User: My target is the copper chaperone CopZ, from the Terrabacteria group, and my binder is a nanobody.

Target sequence: MKKEISIEGMSCAHCVKHVTEALESLAGVSKVQVSLESKSATIETDGKVSNTDIATAIEEAGYDIVNISDK

Starting nanobody: QVQLQESGGGLVQAGGSLRLSCTTSGRNFIFLEDSWFRQAPGEEREFVGAISVLVGRTYYADSVKGRFTISRDNAKNTFYLQMNSLKTEDTAVYYCAARALSDDTSSRAQVYWGQGTQVTVSS

In silico complex, binder last:
């Protein structure tokens, strides 16, 4: 299962690393790709991670979640 | 749909205290941020403060720091604005707002507003 996460507040390469690490720490999440250009991340998931878990990880890292879409 | 209802507004003397409440409701939503705004007659709506629901971090406008406190009771789906050391310039209609994301759709996070409650601080 693939998800796309739209994020505000990422402005630099350090932000990309921070978001990547936050999402990679979630159980059942793989293939994390973060793009400053598109202000988004994509992940693959085993279906057990919740949208609340994703939102919490992004907000704890200090960024604003805008959208979570299933792909 | 998310609905918000403010309560606790009224008339208070300068130097006094007042607590506003905002009850949120809505099924299948992730609440991201709860906030308070205020608007005095003839002025633009201004930010008062906010709490990040998932993290618990609070933020305040400089004009209210040290006097106002935001808190949330997750069990009651209610958040509060405790206003201490009130000044006449705090007189305004106070609005609660919530930024929320639908838990199971591809919709964007939206901001939902209450209808406002009047706070009047007399000298």
């Amino acid at each position: 299962m693939k998800k796309e996460i739209s994020i505000e507040g990422m402005s630099c390469a350090h932000c990309v690393k921070h978001v990547t690490e936050a999402l990679e720490s979630l159980a059942g999440v793989s293939k994390v790709q973060v793009s400053l250009e598109s202000k988004s991340a994509t992940i693959e998931t085993d279906g057990k991670v919740s949208n609340t878990d994703i939102a919490t990880a992004i907000e704890e890292a200090g960024y604003d979640i805008v959208n979570i879409s299933d792909k | 749909q998310v609905q918000l209802q403010e309560s606790g507004g009224g008339l208070v003397q300068a130097g006094g205290s007042l607590r506003l409440s905002c009850t949120t409701s809505g099924r299948n939503f992730i609440f991201l941020e709860d906030s308070w705004f205020r608007q005095a007659p003839g002025e633009e709506r201004e930010f008062v403060g906010a709490i990040s629901v998932l993290v618990g971090r609070t933020y305040y406008a400089d004009s209210v720091k040290g006097r106002f406190t935001i808190s949330r009771d997750n069990a009651k789906n209610t958040f509060y604005l405790q206003m201490n050391s009130l000044k006449t310039e705090d007189t305004a209609v106070y609005y609660c707002a919530a930024r929320a994301l639908s838990d199971d759709t591809s919709s964007r996070a939206q901001v939902y507003w209450g209808q406002g409650t009047q706070v009047t601080v007399s000298s």

Where do they meet?

Expert: The modelled site covers a CopZ helix, from Asn51 to Glu60, and a strand, from Asp64 to Asp70. The nanobody's CDR1 and CDR2 loops lie mostly against the helix, while CDR3 reaches the strand. Numbering is sequential along each chain, not by an antibody scheme. All structures and binding outcomes here are computational estimates, and none has been measured.

User: Is replacing the binder's aspartate 103 with histidine and serine 106 with leucine neutral for binding?

Expert: No, it is predicted to be detrimental. In the parent, meaning the best design so far, these CDR3 residues only graze the target: Asp103 at Asn51, and Ser106 at Asn67, Ile68 and Ser69. The variant has no reliable placement on CopZ, which such faint contacts do not explain.

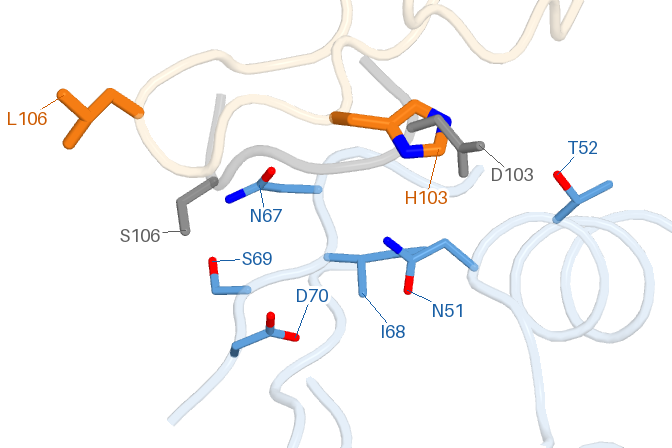
Aspartate 103 to histidine and serine 106 to leucine, with old side chains gray, new ones orange, and target residues, including Asn51 and Asn67 to Asp70, blue. Only one of the repeated predictions is pictured each time, with dashes for its possible hydrogen bonds; the description keeps to bonds found in a majority of the models.

User: What happens to binding with leucine 101 to arginine and serine 106 to alanine?

Expert: Predicted binding decreases sharply. The parent's Leu101 rests against the target's Ile68, and the variant cannot be placed with confidence. A charged arginine probably suits that hydrophobic contact poorly, although the alanine may contribute too.

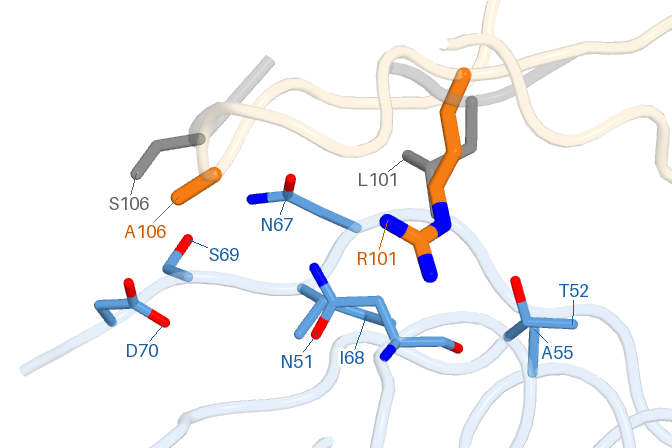
Leucine 101 to arginine and serine 106 to alanine, laid onto the parent's pose near target Asn51, Ala55 and Ile68.

User: Do isoleucine 30 to threonine and arginine 108 to lysine favour or disfavour binding?

Expert: They strongly disfavour it in the prediction. Ile30 in CDR1 sits against the target's Asn51 and Thr52, and Arg108 in CDR3 lies on its Asn67. Threonine offers less nonpolar surface, and lysine keeps the charge but lacks arginine's flat guanidinium group. Either could weaken packing, but there is no dependable model of the new contacts. The starting design remains the parent.

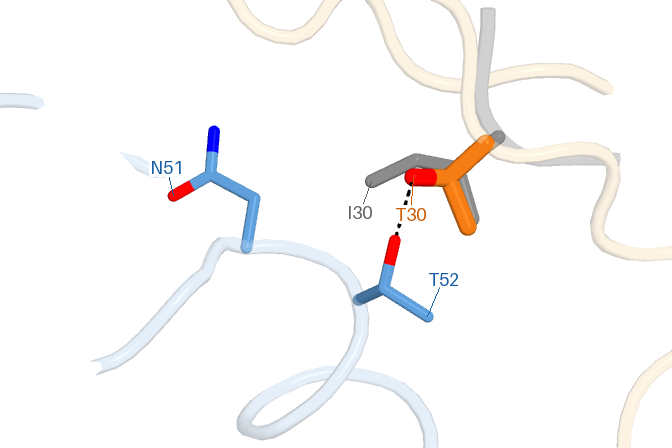
Isoleucine 30 to threonine beside target Asn51 and Thr52.

User: Gain, loss or no change from aspartate 104 to threonine with threonine 105 to glycine?

Expert: A predicted gain, and this variant becomes the parent. Position 104 only brushes the target's Asn51, before and after. Thr105 makes slight contact with target Ile68, whereas Gly105 forms a backbone hydrogen bond to Asn51. Two more hydrogen bonds appear along CDR3, from the Ser102 backbone to target Asn51 and from Ser106 to the backbone of target Asp70.

Glycine allows backbone angles that are difficult for a branched threonine, so it may let the loop settle against CopZ. This pair alone cannot show how the credit divides.

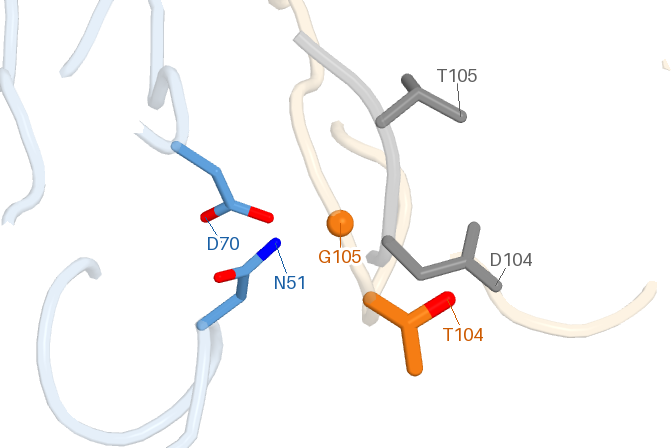
Aspartate 104 to threonine and threonine 105 to glycine near target Asn51 and Asp70, with the earlier binder laid onto the variant's pose.

User: Pick the word for binding after arginine 99 to histidine and serine 107 to methionine: stronger or weaker?

Expert: Weaker, by a wide computed margin. The binder's Arg99 forms salt bridges with the target's Glu59 and Asp64 and a hydrogen bond to its Ile65 backbone, engaging helix and strand at once. Ser107 pairs backbone to backbone with target Ile68. No trustworthy pose emerges for the variant. Histidine, shorter and mostly uncharged, seems unlikely to do arginine's job, though the methionine's effect cannot be separated.

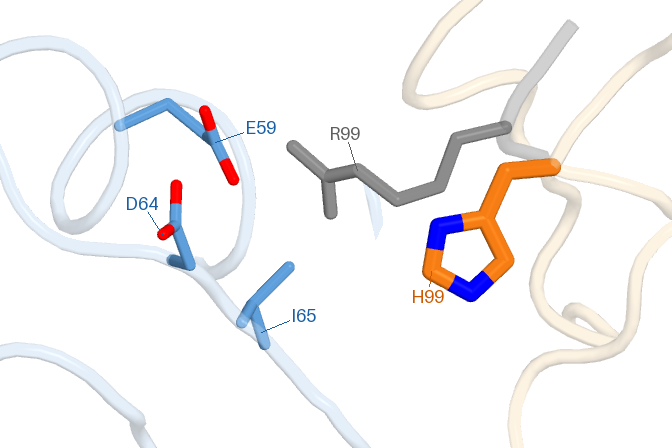
Arginine 99 to histidine with target Glu59, Asp64 and Ile65.

User: Is the glycine 105 to isoleucine variant worse at binding than the parent?

Expert: Yes, it is predicted to be worse. Gly105's hydrogen bond to target Asn51 goes, and isoleucine finds no lasting contact. The binder also loses the bonds from Ser102, Ser106 and Arg108 to the target's Asn51, Asp70 and Asn67, respectively. New ones, from Asp103 to target Asn51 and from the Ser107 backbone to target Asn67, apparently do not compensate. Isoleucine branches next to the backbone as threonine does, supporting the inference that this loop fits better with glycine's freedom.

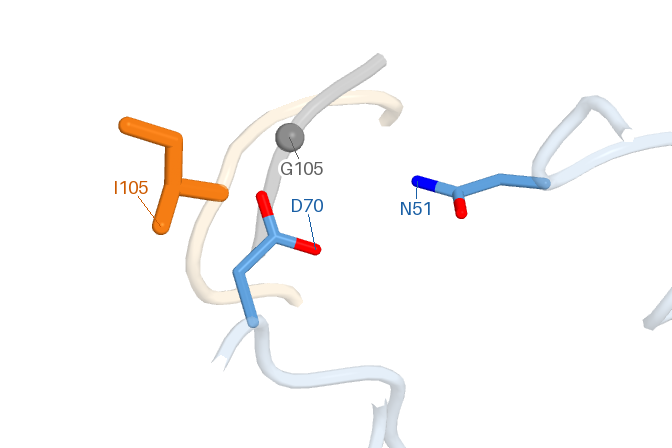
Glycine 105 to isoleucine near target Asn51 and Asp70.

User: Is serine 106 to tyrosine neutral as far as binding goes?

Expert: No, it is modelled as highly detrimental. Serine's hydrogen bond to the target's Asp70 backbone disappears, and tyrosine holds no consistent contact. The binder's Ser102 and Gly105 lose their bonds to target Asn51, and Ile30 comes off target Thr52, although Asp103 gains a bond to that Asn51 and Arg108 now leans on target Val66. Tyrosine has a hydroxyl too, but its ring probably holds it too far out and displaces the loop.

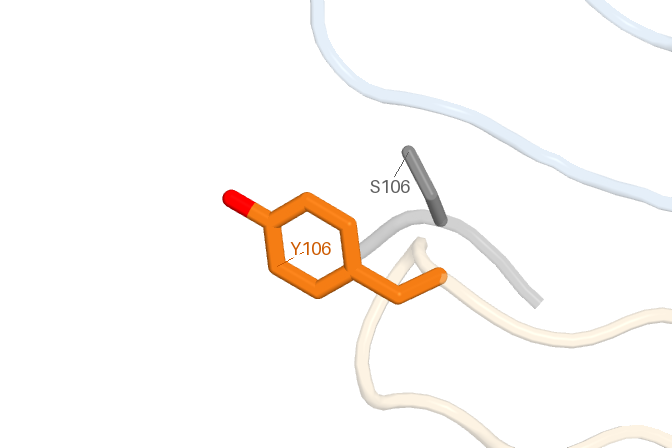
Serine 106 to tyrosine, with the earlier binder laid onto the variant's pose.

User: If phenylalanine 31 to isoleucine and valine 55 to alanine go in, what happens to binding?

Expert: It is expected to increase, and both replacements carry forward. Position 31 in CDR1 has no persistent target contact with either side chain. Val55 in CDR2 presses on the target's Glu59 and Glu60, while alanine hardly reaches them. Less hydrophobic bulk beside two carboxylates might help, but the contacts do not really explain the gain or identify its source.

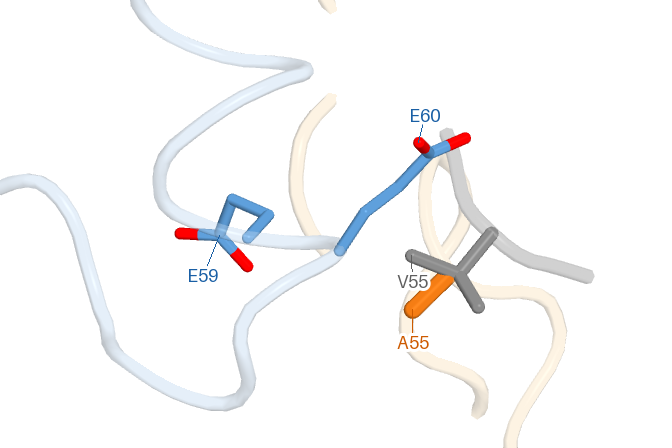
Valine 55 to alanine beside target Glu59 and Glu60.

User: Comment on whether glycine 105 to threonine with arginine 108 to glutamate favours binding.

Expert: It heavily disfavours predicted binding, leaving the variant without a credible pose. In the parent, Gly105 bonds to target Asn51, and Arg108 both lies against target Asn67 and bonds to it through its own backbone. Restoring threonine may restrict the loop again, while glutamate brings negative charge to an already acidic site. Both could contribute.

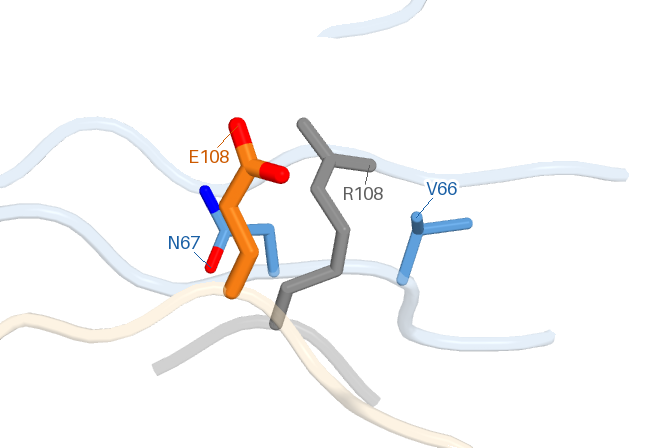
Arginine 108 to glutamate with target Val66 and Asn67.

User: Leucine 32 to arginine plus arginine 99 to lysine: gain, loss or no change?

Expert: A large predicted loss. Leu32 in CDR1 covers the target's Ile65, and Arg99 bonds to that residue's backbone while bridging target Glu59 and Asp64. The variant's position is too uncertain to give contacts. Arginine at 32 would put charge on a hydrophobic spot, and lysine at 99, though positive, may be unable to serve as many partners as a guanidinium group.

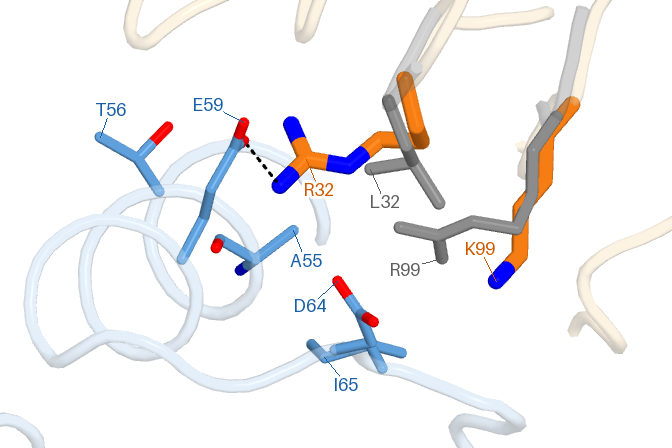
Leucine 32 to arginine and arginine 99 to lysine near target Glu59, Asp64 and Ile65.

User: Stronger or weaker binding for serine 102 to glycine?

Expert: Stronger, according to the prediction, so this is the new parent. Serine and glycine both make a backbone hydrogen bond to target Asn51, so no new contact accounts for the improvement. The bond needs no side chain, and glycine may let CDR3 make it with less strain.

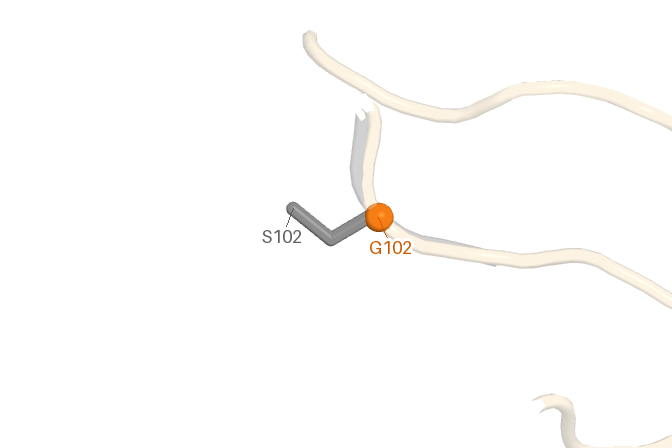
Serine 102 to glycine in the binder.

User: Does a variant with leucine 32 to phenylalanine and leucine 54 to valine bind worse than the parent?

Expert: Yes, far worse as computed, with no convincing arrangement on the target. The binder's Leu32 meets target Ile65, and Leu54 in CDR2 nestles against Ala55, Thr56 and Glu59 on the target's helix. Both replacements stay hydrophobic, which suggests that shape matters: phenylalanine may crowd its spot, valine may fall short, or both.

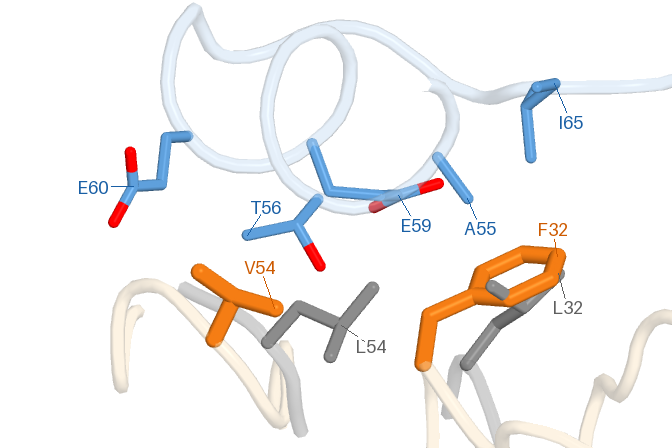
Leucine 32 to phenylalanine and leucine 54 to valine near target Ala55, Thr56, Glu59 and Ile65.

User: Is isoleucine 30 to tyrosine with arginine 99 to tyrosine a neutral change?

Expert: No, it is predicted to be very detrimental. The parent has Ile30 against target Asn51 and Thr52, and Arg99 paired with target Glu59 and Asp64. The variant's contacts cannot be read reliably. Neutral tyrosine cannot keep those salt bridges, a likely cost, and a ring at position 30 may also fit poorly.

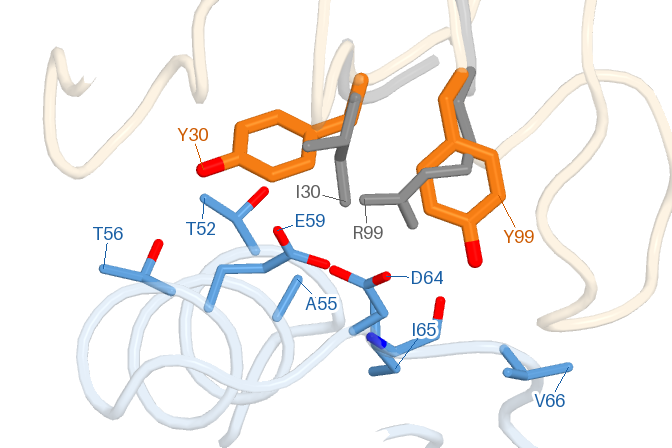
Isoleucine 30 to tyrosine and arginine 99 to tyrosine, laid onto the parent's pose near target Thr52, Glu59, Asp64 and Ile65.

User: What happens to binding on introducing leucine 101 to phenylalanine?

Expert: Modelled binding decreases greatly. In this parent, Leu101 fits against both Ile65 and Ile68 of the target, and this replacement alone leaves the pose uncertain. Since phenylalanine is also hydrophobic, its larger, rigid ring is the probable difficulty. Together with the earlier arginine variant, this suggests a spot selective for a medium-sized aliphatic side chain.

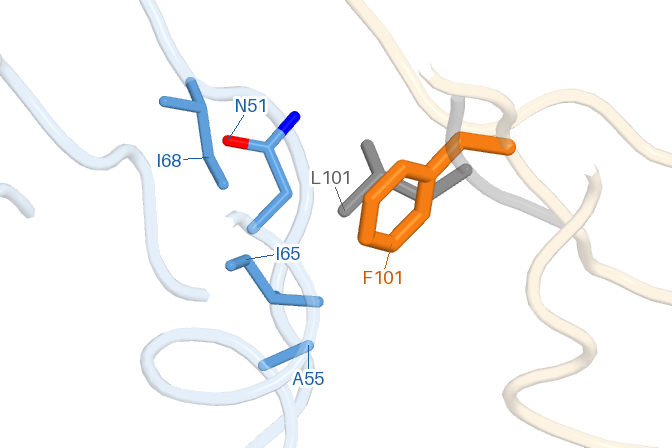
Leucine 101 to phenylalanine, laid onto the parent's pose among target Asn51, Ala55, Ile65 and Ile68.

User: Does leucine 54 to phenylalanine with serine 106 to glycine favour or disfavour binding?

Expert: It is expected to disfavour binding severely, and no well-defined complex results. The parent's Leu54 lies on the target's helix, where a ring may be too bulky. Glycine removes the Ser106 hydroxyl, and with it the side-chain bond to target Asp70. The two effects cannot be told apart here.

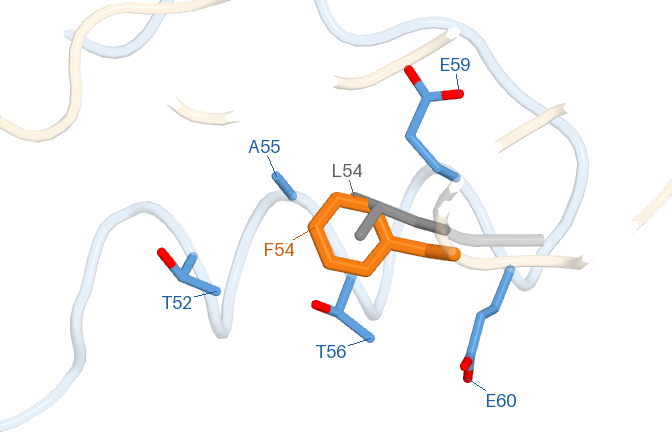
Leucine 54 to phenylalanine beside target Thr52, Ala55, Thr56, Glu59 and Glu60.

User: Gain, loss or no change from serine 107 to leucine?

Expert: A large loss in predicted binding. Leu107 keeps serine's backbone pairing with target Ile68 and even adds packing against that residue and Asn51. However, the binder's Gly102 and Gly105 lose their bonds to target Asn51, and Ser106 loses its bond to target Asp70. The leucine seems to gain its contacts by pushing the neighbouring loop out of place.

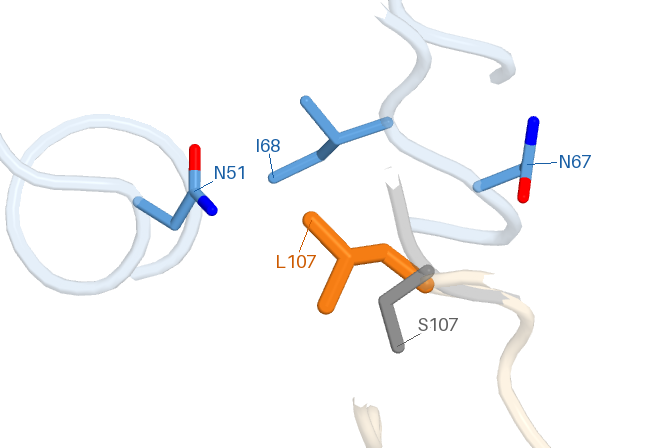
Serine 107 to leucine with target Asn51, Asn67 and Ile68.

User: Which design is best overall?

Expert: The one combining phenylalanine 31 to isoleucine, valine 55 to alanine, serine 102 to glycine, aspartate 104 to threonine and threonine 105 to glycine. It is predicted to bind far better than the start, and its interface is modelled with confidence.

Final sequence: QVQLQESGGGLVQAGGSLRLSCTTSGRNFIILEDSWFRQAPGEEREFVGAISVLAGRTYYADSVKGRFTISRDNAKNTFYLQMNSLKTEDTAVYYCAARALGDTGSSRAQVYWGQGTQVTVSS

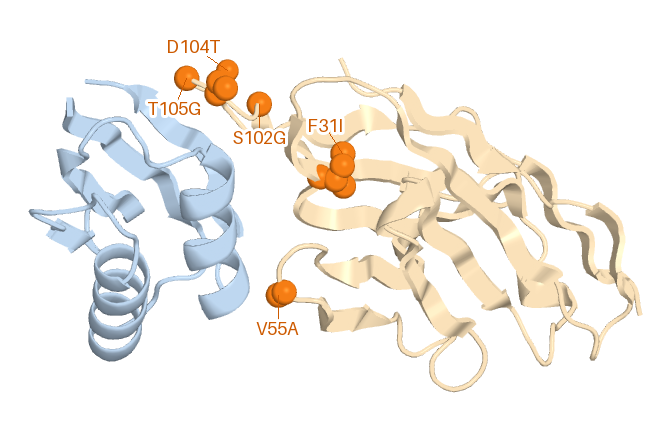
The final complex, with CopZ pale blue, the nanobody pale orange, and side chains that differ from the start as orange spheres.

User: What does this target want from a binder?

Expert: The predictions favour aliphatic side chains of a particular size: the binder's Leu32 and Leu101 over the isoleucines of the target's strand, and Ile30 and Leu54 on its helix. They also favour Arg99 bridging the target's Glu59 and Asp64. Of these positions, only 101 is changed alone, so the case for the others is less direct. The binder's Arg57, never varied, adds hydrogen bonds to the backbone of target Glu59 and Glu60.

Further along CDR3, they favour small residues and backbone bonding. Gly102 and Gly105 bond to target Asn51, Ser106 reaches the backbone of target Asp70, and Ser107, Arg108 and Ala109 run along the target's Ile68, Asn67 and Val66.

They argue against aromatic or charged replacements for the interface leucines, giving up the arginine at 99 or 108, and bulk at positions 105 to 107, where even added packing can come at the cost of the loop's hydrogen bonds.